The target is a monooxygenase from Zavarzinia, possibly a single domain of it.

Target sequence: MSEAATRHEGPSNNMVGPVLRAGELADVIVEAIRRDNPDDDVNVIDKRAYLRVQVDGECVVRRATVEELLRRPFLMQEIEPILASFAGQIEATERYIRFFLDNRR

Starting nanobody binder, with residues numbered sequentially along each chain: EVQLVESGGGLVQPGGSLRLSCVGSGRNFSTYPVGWYRQAPGQEPEFLARIFSENFSFYADSVKGRFTISRDLAKSTVYLQMDYLKPEDTAVYYCNAFDNSTMEEAWGQGTQVTVSS

Backbone model:
Amino acid sequence: MSEAATRHEGPSNNMVGPVLRAGELADVIVEAIRRDNPDDDVNVIDKRAYLRVQVDGECVVRRATVEELLRRPFLMQEIEPILASFAGQIEATERYIRFFLDNRR
Amino acid sequence: EVQLVESGGGLVQPGGSLRLSCVGSGRNFSTYPVGWYRQAPGQEPEFLARIFSENFSFYADSVKGRFTISRDLAKSTVYLQMDYLKPEDTAVYYCNAFDNSTMEEAWGQGTQVTVSS
Repeated sequence: MSEAATRHEGPSNNMVGPVLRAGELADVIVEAIRRDNPDDDVNVIDKRAYLRVQVDGECVVRRATVEELLRRPFLMQEIEPILASFAGQIEATERYIRFFLDNRR
Repeated sequence: EVQLVESGGGLVQPGGSLRLSCVGSGRNFSTYPVGWYRQAPGQEPEFLARIFSENFSFYADSVKGRFTISRDLAKSTVYLQMDYLKPEDTAVYYCNAFDNSTMEEAWGQGTQVTVSS
């Protein structure tokens, strides 16, 4: 009988989200994530040069929220230069970027 | 630790093409996002492209449609194909790889690209 399946599938393995190069835009994106995922705990691991954002299962950042915070028009493509990596799958559109789990098991 | 070596730079005419190579060492290189940047003297580094997987990449608007990033896992190499080169593409080109475990990036030494008649 395998005990490994229970320990292997702990809740901490469900974290998704971007790794962002630190800077002014990254700070705005983190705040936008907090606003766009209001029912979730948003965990940020700050390694000075990079920020790892972690949300359980799904992490959304919306253009409209970023525009509100920046007080200017924003293209979601402006995130691309600072997106160093991410956990999960990614869906990117003109209106939002979404990080999510690949499947349900 | 990942070590990166760029090659393929040189002198090329406007309208010409070059293919840059970024050879990575280490068994985990195939899993790292790899990006290309360029820097002209006295300027900030400019993001060009990043590949996350064979079929998933981002491009800066300034090079979209002219530059193509690709990866050959068997050769531990990421390429930047540069077409329709212009004098403003003149710069030192760097690749970098992001190590998720340390949250640190590795950079190559750079390769010079000069576009001039």

All structures and outcomes here come from computational predictions of the interface, not from measurements.

## Round 1: E105Y

Does E105Y, in the binder's CDR3, weaken or strengthen its grip on the target? It is predicted to strengthen it. The glutamate forms a salt bridge with target R21, and both hydrogen-bonds to and packs against target Y50. The tyrosine gives these up to rest on target A84.

The pose also shifts. Binder P33 and F56 reach target F86 and A92 respectively, while binder F47 leaves target P81 and binder R50 loses its hydrogen bonds to the target backbone. The gain may come from this reseating as much as from the ring itself. E105Y enters the working design.

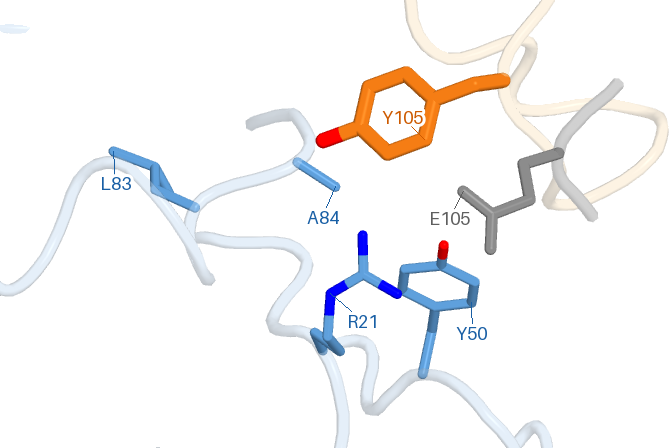
E105Y with target R21, Y50, L83 and A84; close-ups show the old side chain in gray, the new one in orange and target residues in blue. Each close-up shows one of several predicted models, with close polar atoms joined by dashes; the text follows the consensus of the predictions, so the two can differ.

## Round 2: F52I

Does F52I, in CDR2, disrupt association with the target? Yes, severely, according to the prediction. The phenylalanine lies against target E80, L83 and F86, whereas isoleucine reaches only I90. A short, branched side chain apparently cannot cover the same surface, however hydrophobic it is. F52 stays for now.

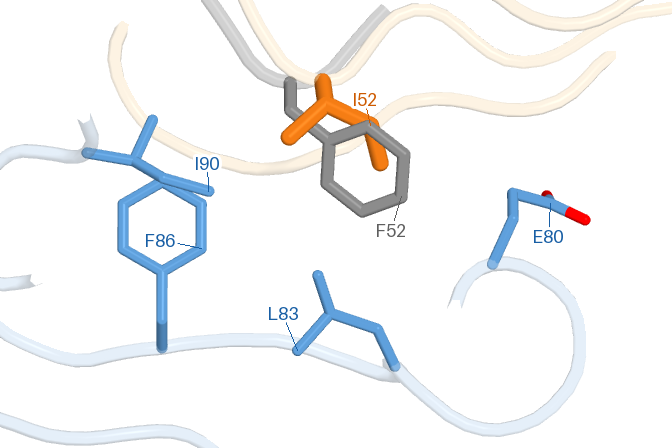
F52I with target E80, L83, F86 and I90.

## Round 3: F52Y

If F52Y were the only difference from the working design, would binding remain the same? No, predicted binding increases. Tyrosine keeps the ring against target L83 and F86, trades E80 for I90, and hydrogen-bonds to the backbone of L83. The hydroxyl probably adds a polar anchor while preserving the aromatic fit. F52Y is carried forward.

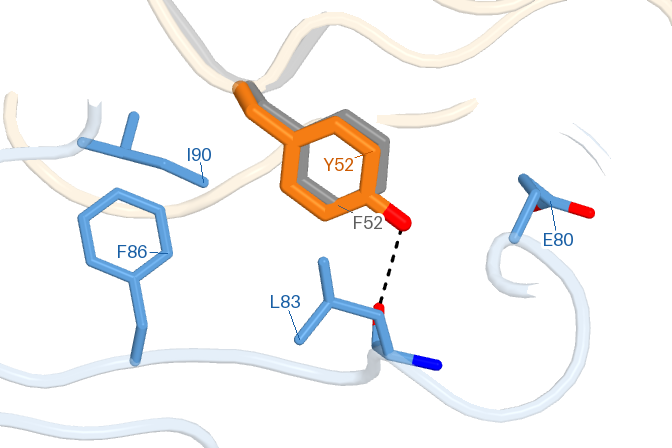
F52Y with target E80, L83, F86 and I90.

## Round 4: P33S

What effect does P33S, in CDR1, have on binding? The predicted effect is very unfavourable. The proline sits against target S85 and F86, in a strand. With serine the complex cannot be modelled reliably, so its contacts are unknown. Losing proline's packing or backbone rigidity may be the cost here. The substitution is dropped.

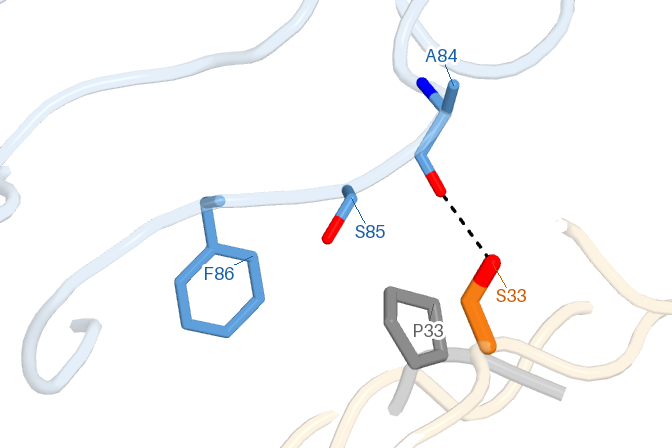
P33S with target A84, S85 and F86.

## Round 5: P33D+S53V+N100I

Does P33D+S53V+N100I loosen or tighten the binder's hold? The modelled hold is far looser. All three CDRs change: P33 packs against target S85 and F86, S53 only grazes target I90, and N100 hydrogen-bonds to target S85. No dependable pose emerges for the variant. A charge in place of proline could be hard to accommodate, but no single substitution can be blamed, and none is kept.

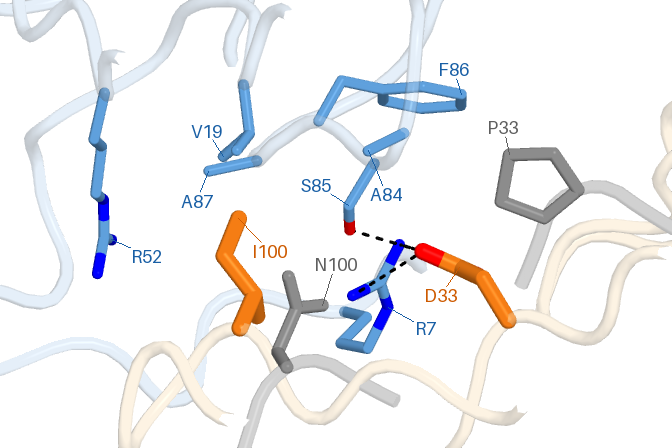
N100I and P33D with target R7, V19, R52, A84, S85, F86 and A87.

## Round 6: P33T

Is association disrupted by P33T? Yes, the prediction is much poorer. Threonine offers a methyl group that serine lacks, yet it too leaves the binder's placement uncertain. In this working design, neither small polar residue seems able to replace proline against target S85 and F86. P33 remains.

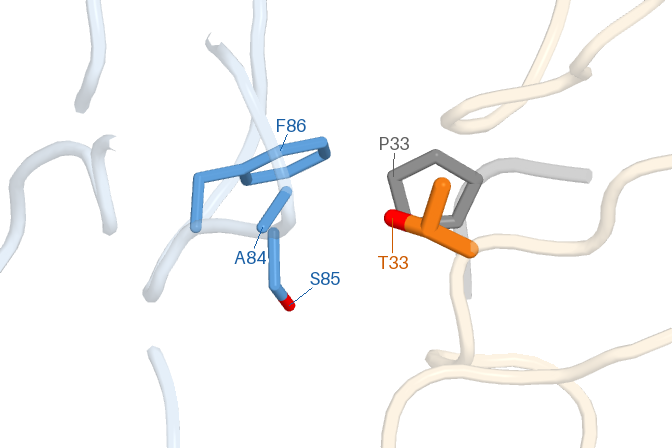
P33T with target A84, S85 and F86.

## Round 7: T31L+P33T+F98R

Would binding stay the same with T31L+P33T+F98R? No, it is expected to fall sharply. In CDR1, T31 just brushes target F86, while F98 in CDR3 covers target V19, Y50, A84 and S85. Arginine would bring a charge to that largely nonpolar patch. However, the variant has no trustworthy pose, and P33T is already costly alone, so the arginine's share is unknown. The working design is unchanged.

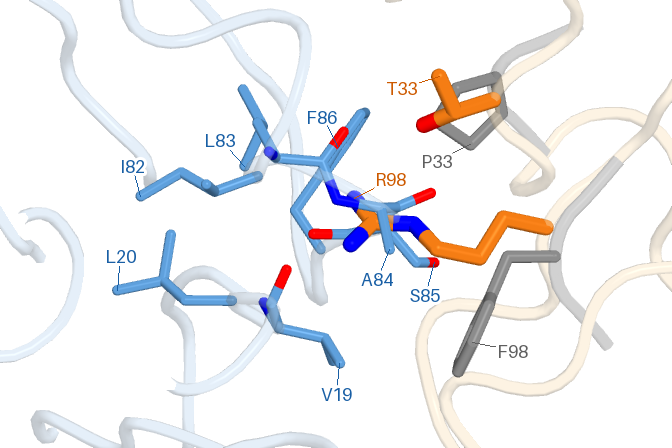
F98R and P33T, laid onto the earlier design's pose, with target V19, L20, I82, L83, A84, S85 and F86.

## Round 8: F58M

How does F58M, in CDR2, affect binding? Predicted binding suffers greatly. The phenylalanine spans target M76, Q77, I79 and E80, along a helical stretch. Methionine holds on to only Q77 and E80, suggesting that a flexible chain is a poor stand-in for a broad, flat ring. F58 is retained.

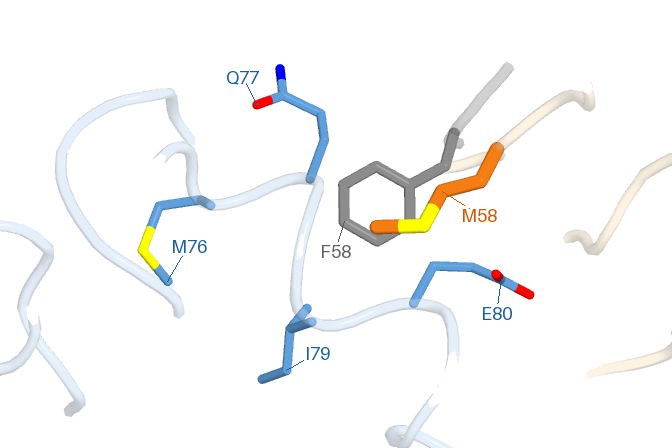
F58M with target M76, Q77, I79 and E80.

## Round 9: F58S

Is the grip weaker or stronger with F58S? Weaker, in the prediction. Serine hydrogen-bonds to target E80 but touches nothing else that the ring covers. Binder F56 gains contact with E80, while binder F47 loses its packing there, binder R50 loses its salt bridge to E80, and binder Y105 leaves target A84. One new hydrogen bond seems too little compensation, though the contacts do not explain why serine costs less than methionine. F58S is set aside.

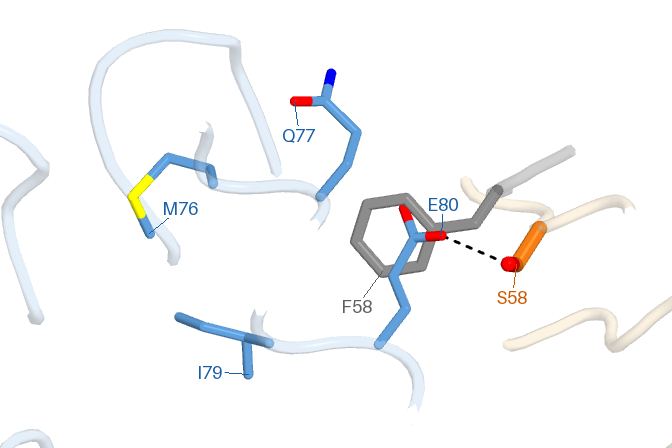
F58S with target M76, Q77, I79 and E80.

## Round 10: R50Y+F98Y+N100Q

Does R50Y+F98Y+N100Q interfere with association? Yes, it is predicted to interfere badly. The set removes the CDR2 arginine that pairs with target E80, adds a hydroxyl to the ring over target V19 and Y50, and lengthens the amide that bonds to target S85. Losing the arginine may matter, but without a reliable pose the three effects cannot be separated. None is adopted.

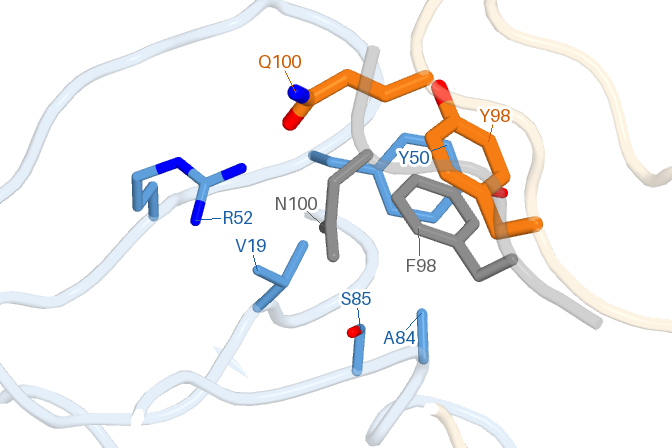
F98Y and N100Q, laid onto the earlier design's pose, with target V19, Y50, R52, A84 and S85.

## Round 11: F56Y

With F56Y as the only change, would binding hold steady? No, computed binding decreases. This CDR2 phenylalanine rests on target I90, A92 and I97, all nonpolar. Tyrosine keeps the first two but exchanges I97 for packing and a hydrogen bond with E80.

Binder Y52, F58 and M103 pick up contacts, but F58 leaves target Q77, and binder F47 and R50 lose theirs with E80. The hydroxyl may draw the ring off its hydrophobic seat and compete for that glutamate. F56 stays.

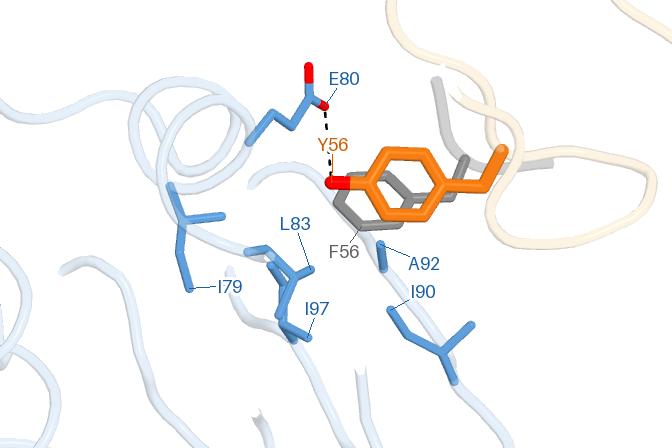
F56Y with target I79, E80, L83, I90, A92 and I97.

## Round 12: F58E

What does F58E do to binding? It is strongly unfavourable in the model. Of the ring's contacts only target E80 remains, and the new glutamate brings a like charge close to it. Binder R50 loses its salt bridge, and binder F47 and F56 leave target E80 and I97 respectively. Repulsion and lost packing probably outweigh the new backbone hydrogen bonds from binder Y52 and N100. The substitution is discarded.

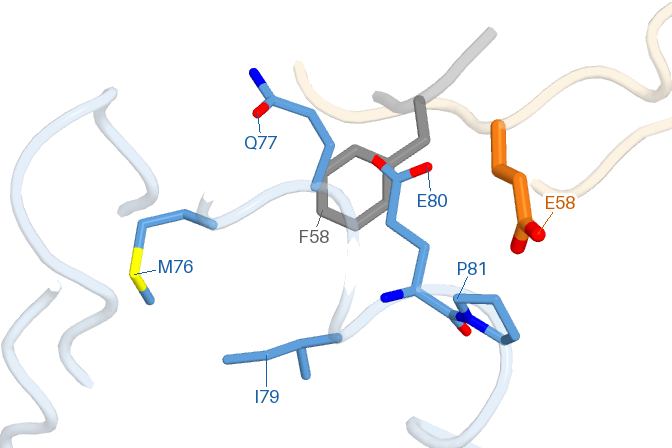
F58E with target M76, Q77, I79, E80 and P81.

## Round 13: Y52W

Does Y52W weaken or strengthen the grip? It is expected to weaken it. Tryptophan spreads over target E80, L83, I90, A92 and I97, but gives up F86 and the hydrogen bond to the L83 backbone. Neighbouring binder residues F47, F56 and F58 each lose packing too. The larger ring may crowd them, so reaching more of the target brings no benefit. Y52 is kept.

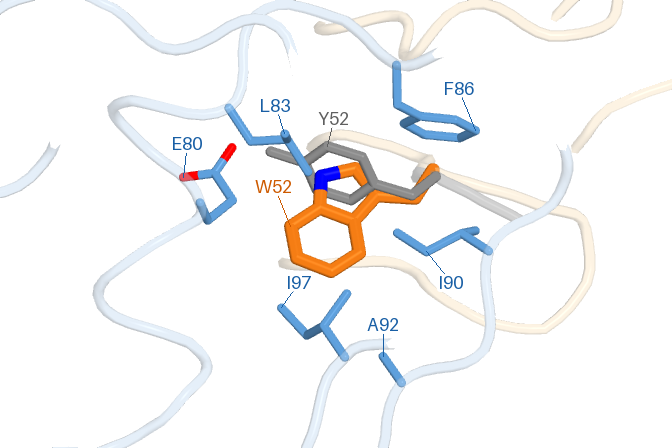
Y52W with target E80, L83, F86, I90, A92 and I97.

## Round 14: N100G

Does N100G, in CDR3, disrupt association? Yes, the predicted loss is large. The asparagine's hydrogen bond to target S85 disappears, and glycine makes only glancing contact with target R52. Removing the side chain probably leaves a gap and a floppier loop. The working design keeps N100.

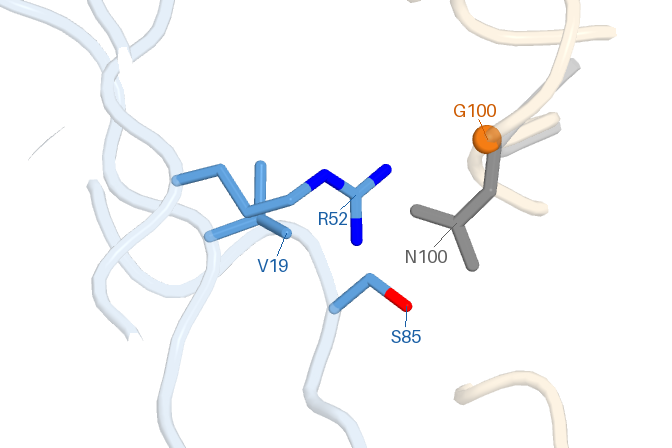
N100G with target V19, R52 and S85.

## Round 15: Y105F

If Y105F were the only difference, would binding remain the same? Yes, predicted binding is about the same. Phenylalanine keeps the contact with target A84 and adds one with target Y50, while binder N100 loses its hydrogen bond to target S85. The tyrosine's hydroxyl appears dispensable. With nothing clearly gained, Y105 stays.

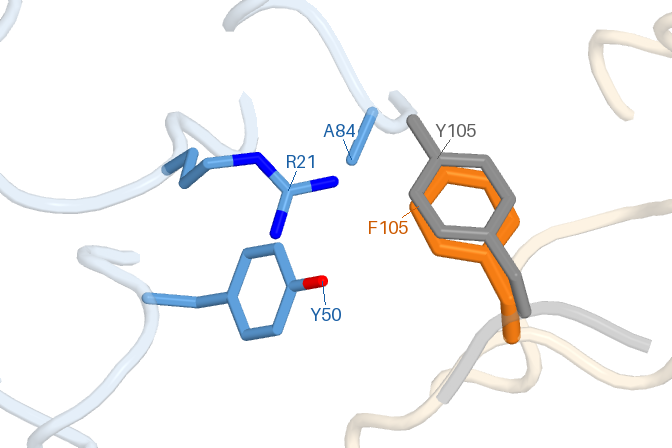
Y105F with target R21, Y50 and A84.

## Round 16: P33T+F98Y+N100I

What is the effect of P33T+F98Y+N100I? It is favourable: predicted binding improves. T33 keeps target S85, lets go of F86 and hydrogen-bonds to the backbone of A84. Y98 covers the same patch as the phenylalanine. I100 replaces the hydrogen bond to target S85 with packing across V19, R52, S85, F86 and A87, plus a backbone hydrogen bond with R52.

The pose shifts as well. In the binder's framework, Y37 now hydrogen-bonds to target R21 and the P81 backbone, and F47 regains P81. Binder R50 loses its salt bridge, and binder F56 leaves target A92 and I97.

Each substitution has appeared in a much poorer variant, P33T even on its own, so context matters. Perhaps isoleucine takes over packing around F86 and lets threonine settle into a new role, but this round cannot assign credit. All three join the working design.

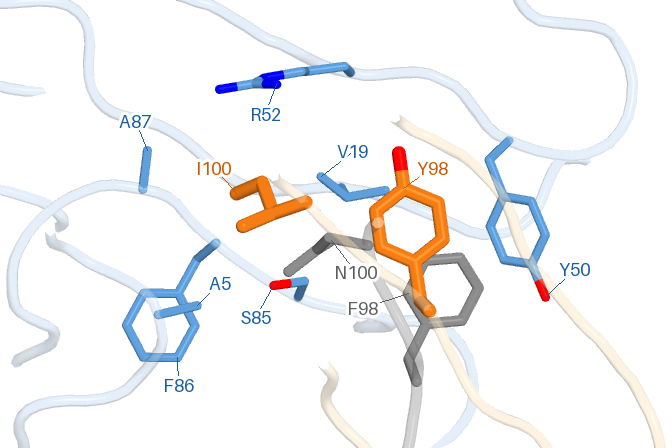
N100I and F98Y with target A5, V19, Y50, R52, S85, F86 and A87.

## Round 17: I100E

Does I100E slacken or firm up the grip? The predicted grip is much weaker. Although target R52 is nearby as a possible partner for glutamate, no credible pose is found. The isoleucine also lies against target V19, F86 and A87, where a charged group is probably costly to bury. I100 remains.

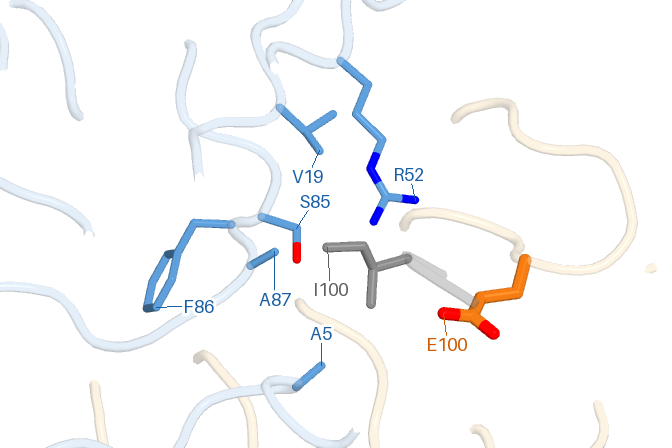
I100E, laid onto the earlier design's pose, with target A5, V19, R52, S85, F86 and A87.

## Round 18: Y98F

Does Y98F disturb association? No, modelled association is essentially unaffected. Either ring packs against target V19, Y50, A84 and S85, and the only loss is between binder M103 and target I45. This suggests that the gain in round 16 owes little to the hydroxyl and more to T33, I100 or their combination. Y98 is retained.

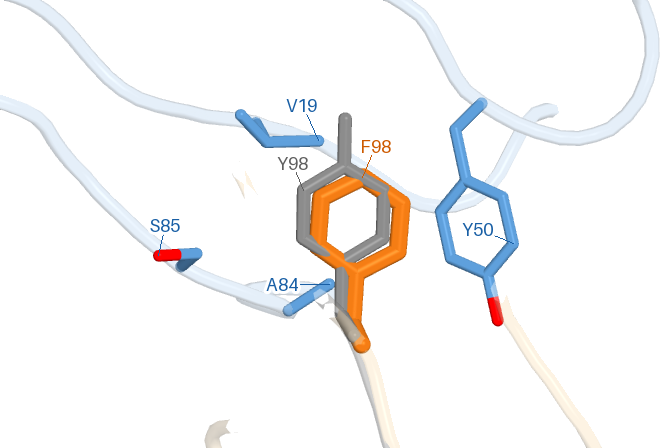
Y98F with target V19, Y50, A84 and S85.

## What does this target want from a binder?

The best design overall comes from round 16 and carries P33T+F52Y+F98Y+N100I+E105Y. It has a confidently modelled interface and is predicted to bind far better than the starting nanobody.

Final sequence: EVQLVESGGGLVQPGGSLRLSCVGSGRNFSTYTVGWYRQAPGQEPEFLARIYSENFSFYADSVKGRFTISRDLAKSTVYLQMDYLKPEDTAVYYCNAYDISTMEYAWGQGTQVTVSS

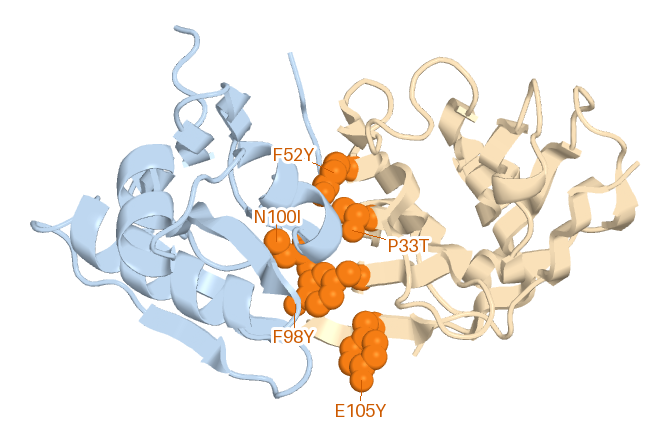
The whole final complex, with the target in pale blue, the binder in pale orange and side chains that differ from the start as orange spheres.

The predictions favour a binder that covers target L83 to A87 and the neighbouring strands with rings and hydrophobic side chains, anchored by hydrogen bonds to the target backbone.

In CDR2, they favour tyrosine at 52, which packs on target L83 and F86 and bonds to the backbone; isoleucine seems too small and tryptophan too bulky. Phenylalanine does best among the residues tried at 56, near target I90, and at 58, against target E80.

In CDR3, either phenylalanine or tyrosine serves at 98 and 105, around target Y50 and A84. Position 100 does well with isoleucine across target V19, F86 and A87, in the company of T33. At 33, proline is preferred until the CDR3 substitutions accompany threonine.

The predictions argue against glutamate at binder 58 or 100, glycine at 100, and replacing proline 33 on its own with a small polar residue. They also caution against trading a well-seated ring for a hydrogen bond to target E80. Salt bridges appear negotiable, since the working design gives up those with target R21 and E80 in rounds where predicted binding improves.